The target was 30S ribosomal protein S9 from an unclassified Candidatus Heimdallarchaeota archaeon.

Target sequence: MADKVFLTSGKRRTAVARARFIKSKQNSIIRINGVPINNIQPKFARIKMMEPLILLKDHYNNDLNVKIKVNGGGVVSQAEAVRIALARGLLKYLGLNEIRQIFDDYDRTMISGDVRRTESKKFGGRGARARYQKSYR

Starting nanobody, numbered sequentially along the chain: QVQLAETGGGLVQPGGARTLSCAASESISNFELMGWYRQAPGKPRELVAEIYSYGATRYGDSLKGRFTISRDNAANTVNLQMNNLAPEDTALYYCNAFVIRDGSPNTYWGQGTQVTVSS

Modelled complex:
């Protein structure tokens, strides 16, 4: 009965999303910056944001009121930041290892966010690229 | 309150083909996902095929290549073409829709149509 309010965040480049989750029996609406998630524009951003809901359609019973605020970055980065915050919240709420597996199988960055380093350029730098081409030609 | 109505079930010979159709009580152009599931007696319900609003499709692991899902926005239907049917395909086939409306996700199911493949 007394389910607590909980928060998650998501970040992609300079975009930061903060999500607030409240259990609700009647008004389980998901809003991004005040806009219902299915009304988000453009279409590609809307689809990206909705991915956690689609993936968990058989697990999530639509009993959370979710308010997400996102700032910074461009449209793509904001959509990815929102997706991360929403996915983390659903995982935290449902608590099943199965849920993490579903997300990881679809896209490992869904939970981990912008984790594979802003420094990934260093791994794919000139030296590494040269060795890679030489080794695999 | 979306209503889904399946048609096209019935008795089919092994190796035969059949098309199932799912009609929705309202326009499907804004539905996020529609699809087909099936349930054989004593088994859990399983995904057969689904089609996203943007046209992408996904199939159950063992069904790819024999079954094809399509949507017809003008006819307001989602169709499942089933080819080379085997007794293992005998099941109650359900239409399903996933719709986000006013920020709220909803899942709708049809009543199902029986497909029986007899030798």
């Amino acid at each position: 009965m007394a389910d607590k309010v909980f928060l998650t965040s998501g970040k992609r480049r300079t975009a930061v999303a903060r999500a607030r989750f409240i259990k609700s029996k009647q008004n389980s609406i998901i809003r991004i910056n005040g806009v219902p998630i299915n009304n988000i524009q453009p279409k590609f951003a809307r689809i990206k944001m909705m991915e956690p809901l689609i993936l968990l359609k058989d697990h999530y019973n639509n009993d959370l009121n979710v308010k997400i605020k996102v700032n910074g970055g461009g449209v793509v980065s904001q959509a990815e930041a929102v997706r991360i915050a929403l996915a983390r919240g659903l995982l935290k709420y449902l608590g099943l290892n199965e849920i993490r597996q579903i997300f990881d199988d679809y896209d490992r960055t869904m939970i981990s966010g912008d984790v594979r380093r802003t420094e990934s350029k260093k791994f794919g730098g000139r030296g590494a690229r040269a060795r890679y081409q030489k080794s695999y030609r | 309150q979306v209503q889904l109505a399946e048609t096209g079930g019935g008795l089919v010979q092994p190796g035969g083909a059949r098309t199932l159709s799912c009609a929705a009580s309202e326009s499907i152009s804004n539905f996020e996902l529609m699809g087909w599931y099936r349930q054989a007696p004593g088994k859990p319900r399983e995904l057969v095929a689904e089609i996203y609003s943007y046209g992408a499709t996904r199939y159950g692991d063992s069904l790819k290549g024999r079954f094809t899902i399509s949507r017809d926005n003008a006819a307001n239907t989602v169709n499942l073409q089933m080819n080379n049917l085997a007794p293992e395909d005998t099941a109650l086939y359900y239409c399903n829709a996933f719709v986000i409306r006013d920020g709220s996700p909803n899942t709708y199911w049809g009543q199902g149509t029986q497909v029986t493949v007899s030798s």

Every structure and binding outcome here was computed, with no affinity measurements behind it.

## Variant 1: L33V and V99L

We begin with two edits. The nanobody's Leu33, in CDR1, lay against the target's Lys57, while Val99, in CDR3, had no lasting contact. Predicted binding was stronger than at the start, and this variant became the baseline.

The nanobody repositioned, bringing Val33 against the target's Ile54 and Glu32 into a salt bridge with the target's Arg46, though some hydrogen bonds were lost. Leu99 stayed unengaged. Compact valine may have suited the hydrophobic helix surface, but neither edit was tested alone.

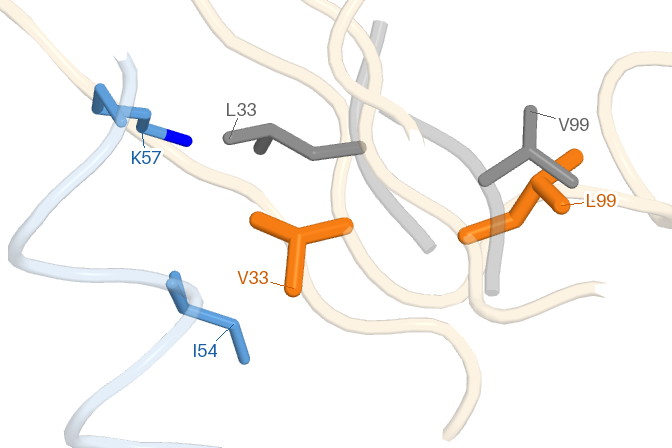
L33V and V99L near the target's Ile54 and Lys57, with old side chains gray, new ones orange and target residues blue. Here and below, any dashes link polar atoms that lie close in one sampled model; some don't hold up in repeat predictions, and the text doesn't count them.

## Variant 2: G103I

Gly103, in CDR3, used its backbone to hydrogen-bond with the target's Asn38 and the backbone of Ile30. Putting isoleucine there made predicted binding much weaker.

Ile103 touched the target's Asn27 and Ile29, but glycine's hydrogen bonds were gone and neighboring CDR3 contacts slipped as the nanobody moved. Having no side chain probably let the loop lie close against the target's strand.

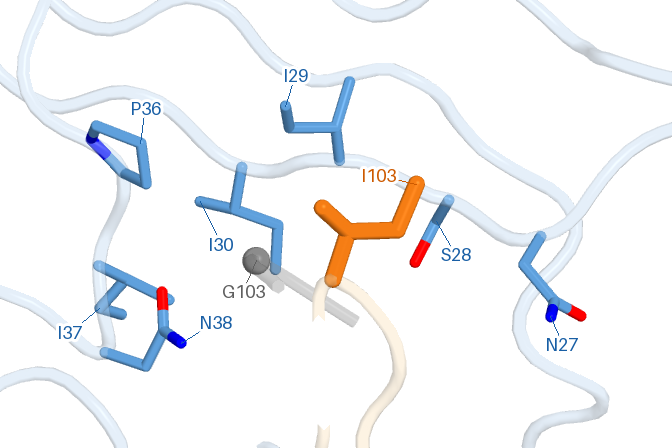
G103I beside the target's Asn27, Ile29, Ile30 and Asn38.

## Variant 3: S53G and G103L

The nanobody's Ser53, in CDR2, only grazed the target's Lys43 and Ile47, while Gly103 made its backbone bonds to Ile30 and Asn38. This variant was expected to be a far weaker binder than the baseline.

No reliable binding arrangement emerged. Leucine may have crowded the strand, as isoleucine seemed to, but its effect could not be separated from that of S53G.

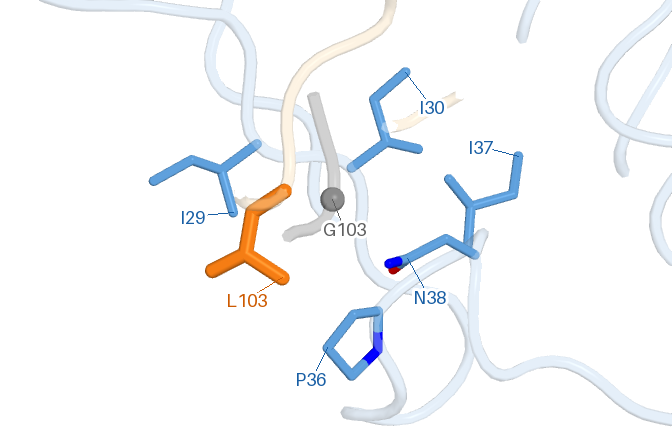
G103L with the target's Ile29, Ile30 and Asn38.

## Variant 4: S53T

This edit added a methyl group to Ser53, at the fringe of the target's Lys43 and Ile47. It was predicted to be harmful.

Thr53 rested against the target's Lys43, and the nanobody's Ile100 regained a backbone hydrogen bond to the target's Asn38. Those gains did not explain the result, a reminder that added contacts need not improve a design.

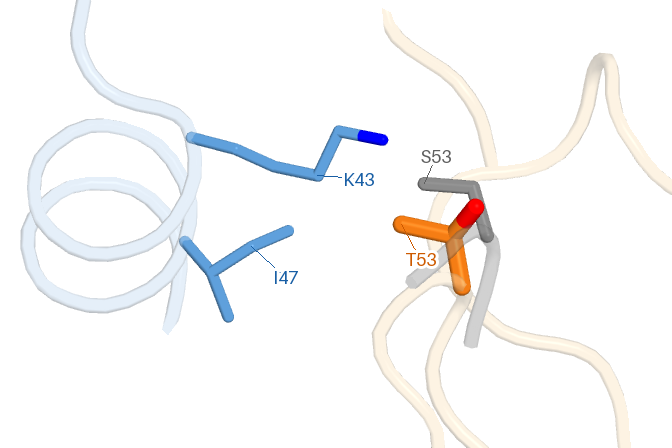
S53T next to the target's Lys43 and Ile47.

## Variant 5: Y52L and P105F

Tyr52, in CDR2, leaned on the target's Ile47. Pro105, in CDR3, nestled among the target's Ile30, Leu53 and Asn62, with a backbone hydrogen bond to Asn62. With both replaced, predicted binding was much weaker.

The complex could not be modelled with confidence. Proline restricts a loop's backbone, so phenylalanine may have loosened CDR3 while adding bulk. The contribution of Y52L remained unknown.

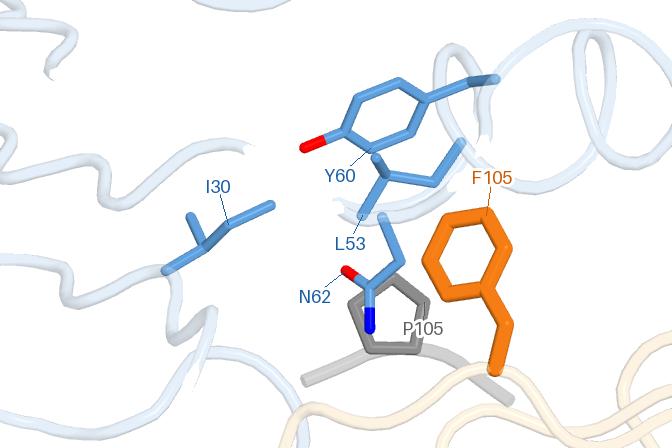
P105F among the target's Ile30, Leu53, Tyr60 and Asn62.

## Variant 6: S53A

Here Ser53 lost its hydroxyl, at the site where it brushed the target's Lys43 and Ile47. The result was expected to be a weaker binder than the baseline.

Ala53 made only glancing contact with the target's Lys43. Since threonine also fell short, serine's combination of small size and polarity may have suited CDR2, though the contacts offered no clear explanation.

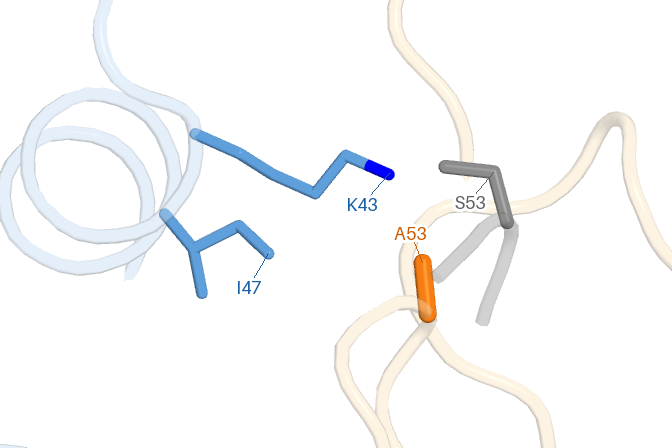
S53A near the target's Lys43 and Ile47.

## Variant 7: Y54R and I100V

The nanobody's Tyr54, in CDR2, lay on the target's Ile47, and Ile100, in CDR3, touched the target's Ile37, Asn38 and Met50. Together, the edits were predicted to be very harmful.

The variant found no dependable placement. Arginine brought positive charge near the target's Lys43, and valine shortened a hydrophobic side chain. Either could have been responsible.

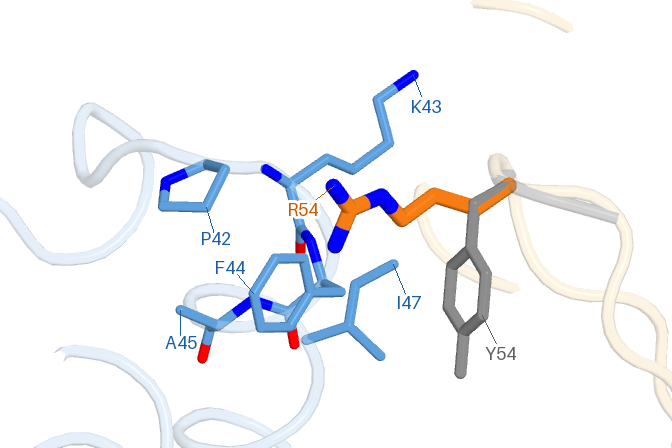
Y54R laid onto the baseline's pose, near the target's Lys43, Phe44 and Ile47.

## Variant 8: V33W

Val33 sat against Ile54 on the target's helix. With tryptophan in its place, predicted binding became far weaker.

There was no trustworthy complex from which to read new contacts. Leucine and valine had both been accommodated, so the broad, rigid indole was probably too large for this spot.

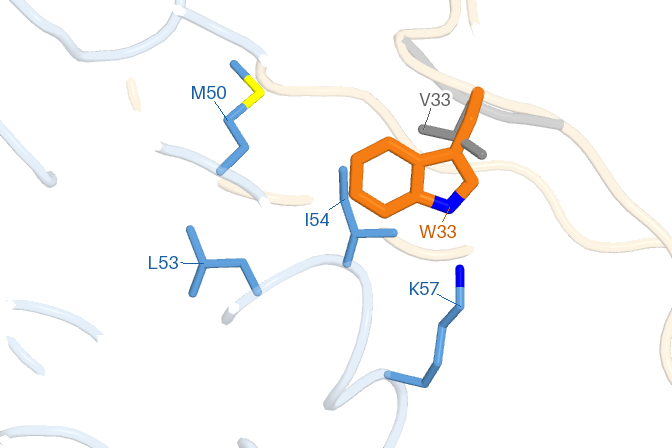
V33W laid onto the baseline's pose, beside the target's Met50, Leu53, Ile54 and Lys57.

## Variant 9: F98I

Phe98, in CDR3, covered the target's Leu53 and Ile54. Exchanging it for isoleucine gave what was expected to be a much weaker binder.

Its position on the target became uncertain. Both side chains are hydrophobic, so shape probably mattered: a flat ring could span neighboring helix residues in a way that a shorter, branched chain could not.

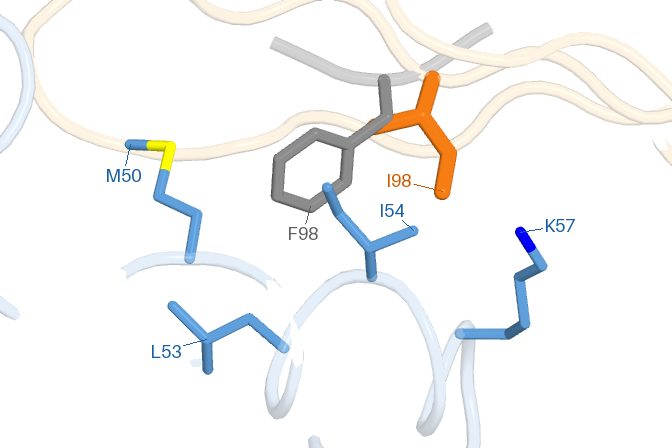
F98I facing the target's Met50, Leu53, Ile54 and Lys57.

## Variant 10: E32D and P105F

Glu32, in CDR1, formed a salt bridge with the target's Arg46 and touched Met50. Pro105 occupied its niche among the target's Ile30, Leu53 and Asn62. This pair of edits was predicted to be strongly harmful.

No convincing complex was obtained. Aspartate kept the charge but shortened its reach, which may have mattered. However, P105F had now appeared in two poor variants, so E32D could not be singled out.

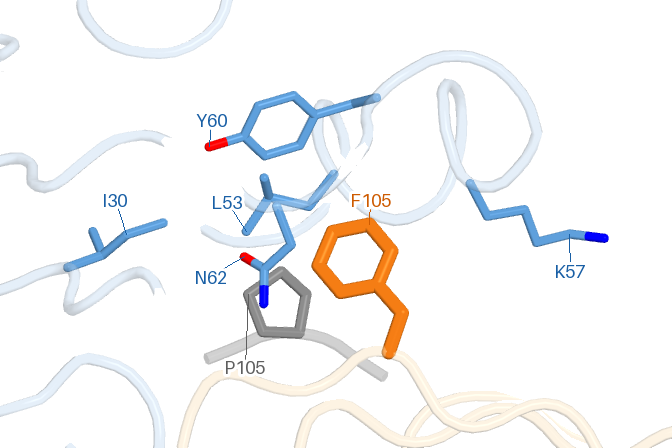
P105F with the target's Ile30, Leu53, Lys57, Tyr60 and Asn62.

## Variant 11: S104F

Ser104, in CDR3, hydrogen-bonded to the backbone of the target's Ser28. Predicted binding was weaker with phenylalanine there.

The ring lay against the target's Ser28, but the hydrogen bond disappeared. The nanobody also moved, and Gly103 lost its bonds to the target's Ile30 and Asn38. A small polar residue apparently helped keep this stretch of loop aligned.

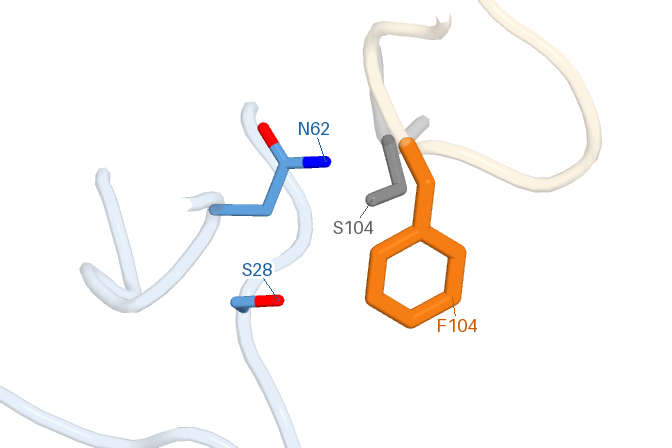
S104F beside the target's Ser28 and Asn62.

## Variant 12: V33Y

Tyrosine now replaced Val33, the CDR1 residue touching the target's Ile54. This variant was expected to be a far weaker binder than the baseline.

It could not be placed reliably on the target. Together with the tryptophan result, this suggested that position 33 had room for an aliphatic side chain but not a large aromatic one.

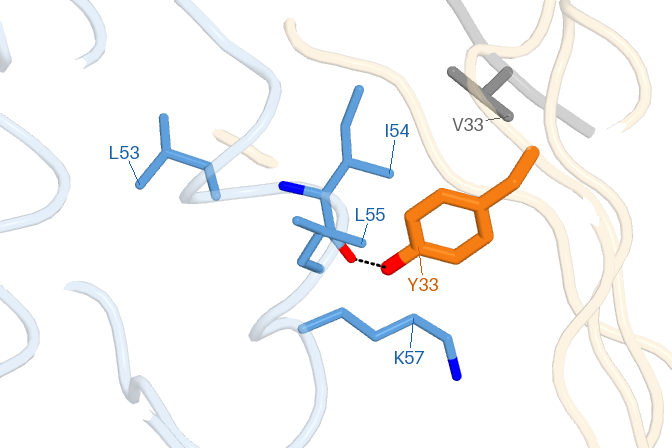
V33Y near the target's Leu53, Ile54, Leu55 and Lys57.

## Variant 13: Y54M and P105V

The nanobody's Tyr54 contacted the target's Ile47, while Pro105 fitted against the target's Ile30, Leu53 and Asn62. Changing both left predicted binding much weaker.

The binding arrangement was again unresolved. Valine is close to proline in size but lacks its backbone constraint, and methionine lacks tyrosine's flat face. Either loss might have counted.

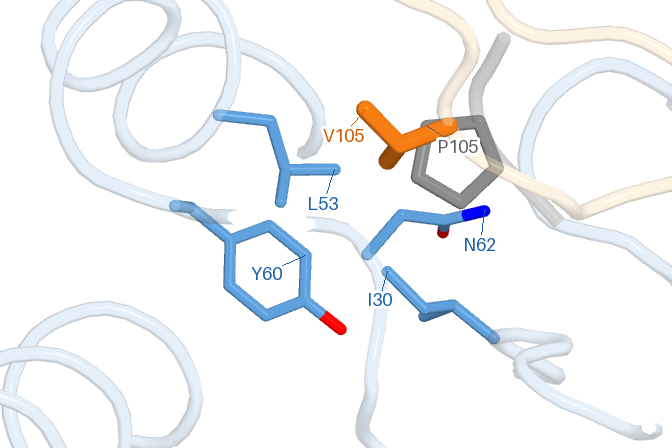
P105V among the target's Ile30, Leu53, Tyr60 and Asn62.

## Variant 14: E50L and G103S

The nanobody's Glu50, in CDR2, made a salt bridge with the target's Lys57, and Gly103 bonded through its backbone to the target's Ile30 and Asn38. The combination was predicted to be very harmful.

No credible complex resulted. Leucine could not pair with lysine's charge, and even serine may have been too large at position 103. Their effects could not be told apart.

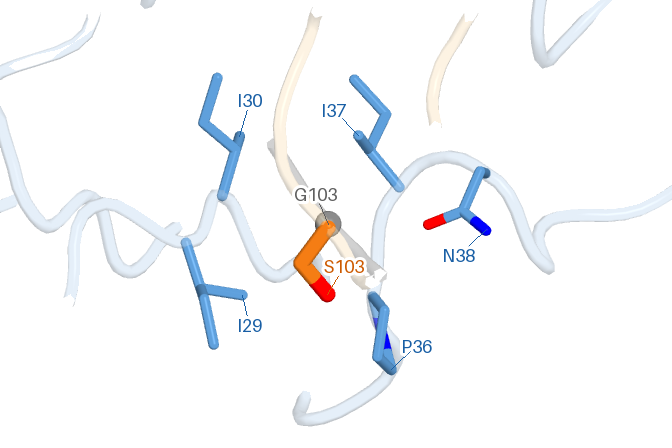
G103S laid onto the baseline's pose, by the target's Ile29, Ile30 and Asn38.

## Variant 15: Y52M

This edit exchanged Tyr52, which rested on the target's Ile47, for methionine. Predicted binding was much stronger, and the variant became the new baseline, keeping L33V and V99L.

The nanobody settled differently. Met52 reached the target's Ile54, while Val33 moved from there to Lys57. The framework residue Tyr37 now hydrogen-bonded to the target's Lys57 and Asp58, although Glu32 lost its salt bridge to the target's Arg46. Flexible, unbranched methionine probably fitted the helix in a way that allowed these new polar contacts.

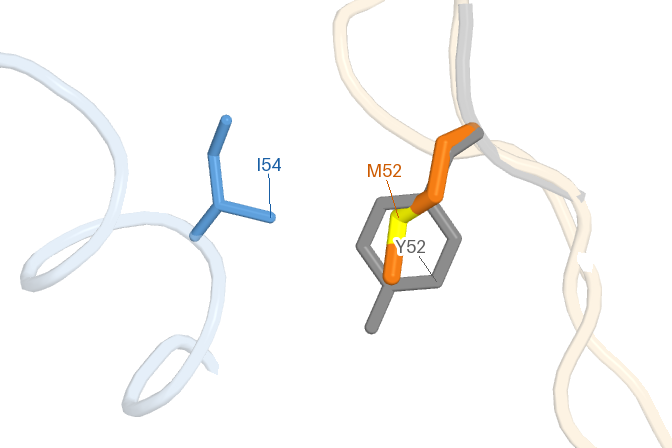
Y52M at the target's Ile54, with the old binder laid onto the new pose.

## Variant 16: G103F

In the new baseline, Gly103 still made backbone hydrogen bonds to the target's Ile30 and Asn38. Phenylalanine there was expected to make a far weaker binder.

The prediction yielded no well-defined complex. As with isoleucine, a bulky side chain probably kept the loop from approaching the target's strand.

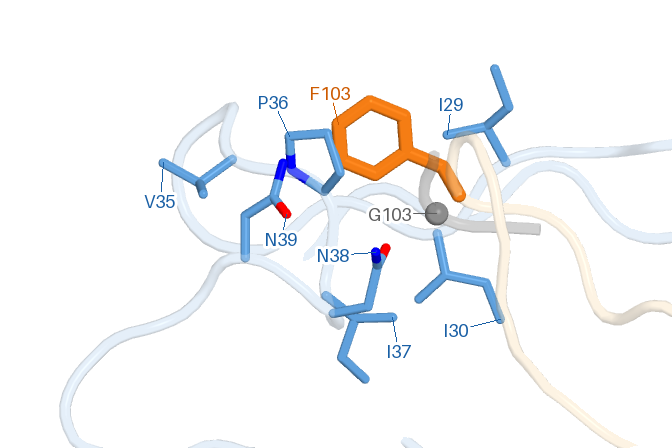
G103F laid onto the baseline's pose, near the target's Ile30, Pro36, Ile37 and Asn38.

## Variant 17: P105F

This time P105F was made alone. Pro105 still touched the target's Ile30, Leu53 and Asn62, and its backbone bonded to Asn62. The edit was predicted to be very harmful.

Phe105 contacted the target's Leu53, Tyr60 and Asn62, but lost Ile30 and the hydrogen bond. Gly103 also lost its bond to the target's Ile30, and Phe98 left the target's Leu53. New contacts, including those from Tyr54 to the target's Tyr106, did not compensate. The larger ring probably displaced CDR3, which may also have contributed in variants 5 and 10.

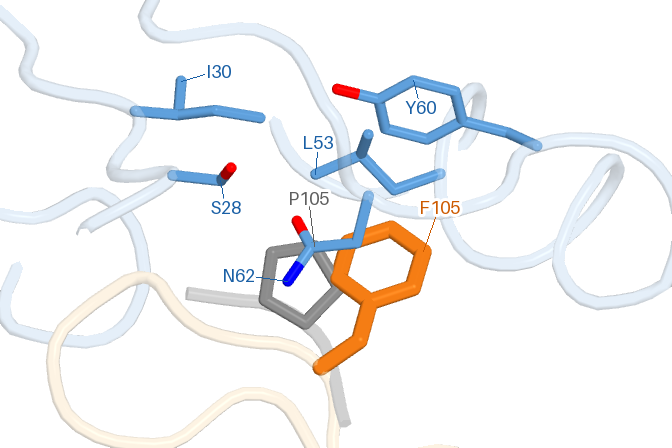
P105F with the target's Ser28, Ile30, Leu53, Tyr60 and Asn62.

## The design and its target

The best design was variant 15, carrying L33V, Y52M and V99L. Its interface was modelled with confidence, and its predicted binding was much stronger than the starting nanobody's.

Final sequence: QVQLAETGGGLVQPGGARTLSCAASESISNFEVMGWYRQAPGKPRELVAEIMSYGATRYGDSLKGRFTISRDNAANTVNLQMNNLAPEDTALYYCNAFLIRDGSPNTYWGQGTQVTVSS

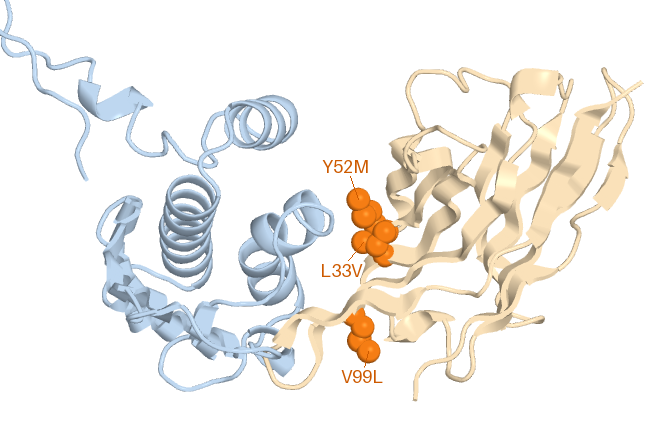
The whole final complex, with the target pale blue, the nanobody pale orange and side chains that differ from the start as orange spheres.

So what did this target want? Along its helical surface of Ile47, Met50, Leu53 and Ile54, the predictions favored well-fitted hydrophobic side chains, notably a flexible methionine at nanobody position 52 and an aromatic ring at 98. The nanobody's Tyr54 and Ile100 also lay here, though neither was edited alone.

At the target's Lys57 and Asp58, the favored design offered polar partners: Glu50 for a salt bridge to the lysine, and Tyr37 for hydrogen bonds to both. Beside them, nanobody position 33 suited a compact aliphatic residue.

Around the target's Ser28, Ile30, Asn38 and Asn62, the predictions favored a close-lying CDR3 held by hydrogen bonds, with glycine at 103, a small polar serine at 104 and proline at 105. They argued against adding bulk to that stretch, placing large aromatics at 33, shrinking Phe98, or trading the nanobody's Ser53 for threonine or alanine.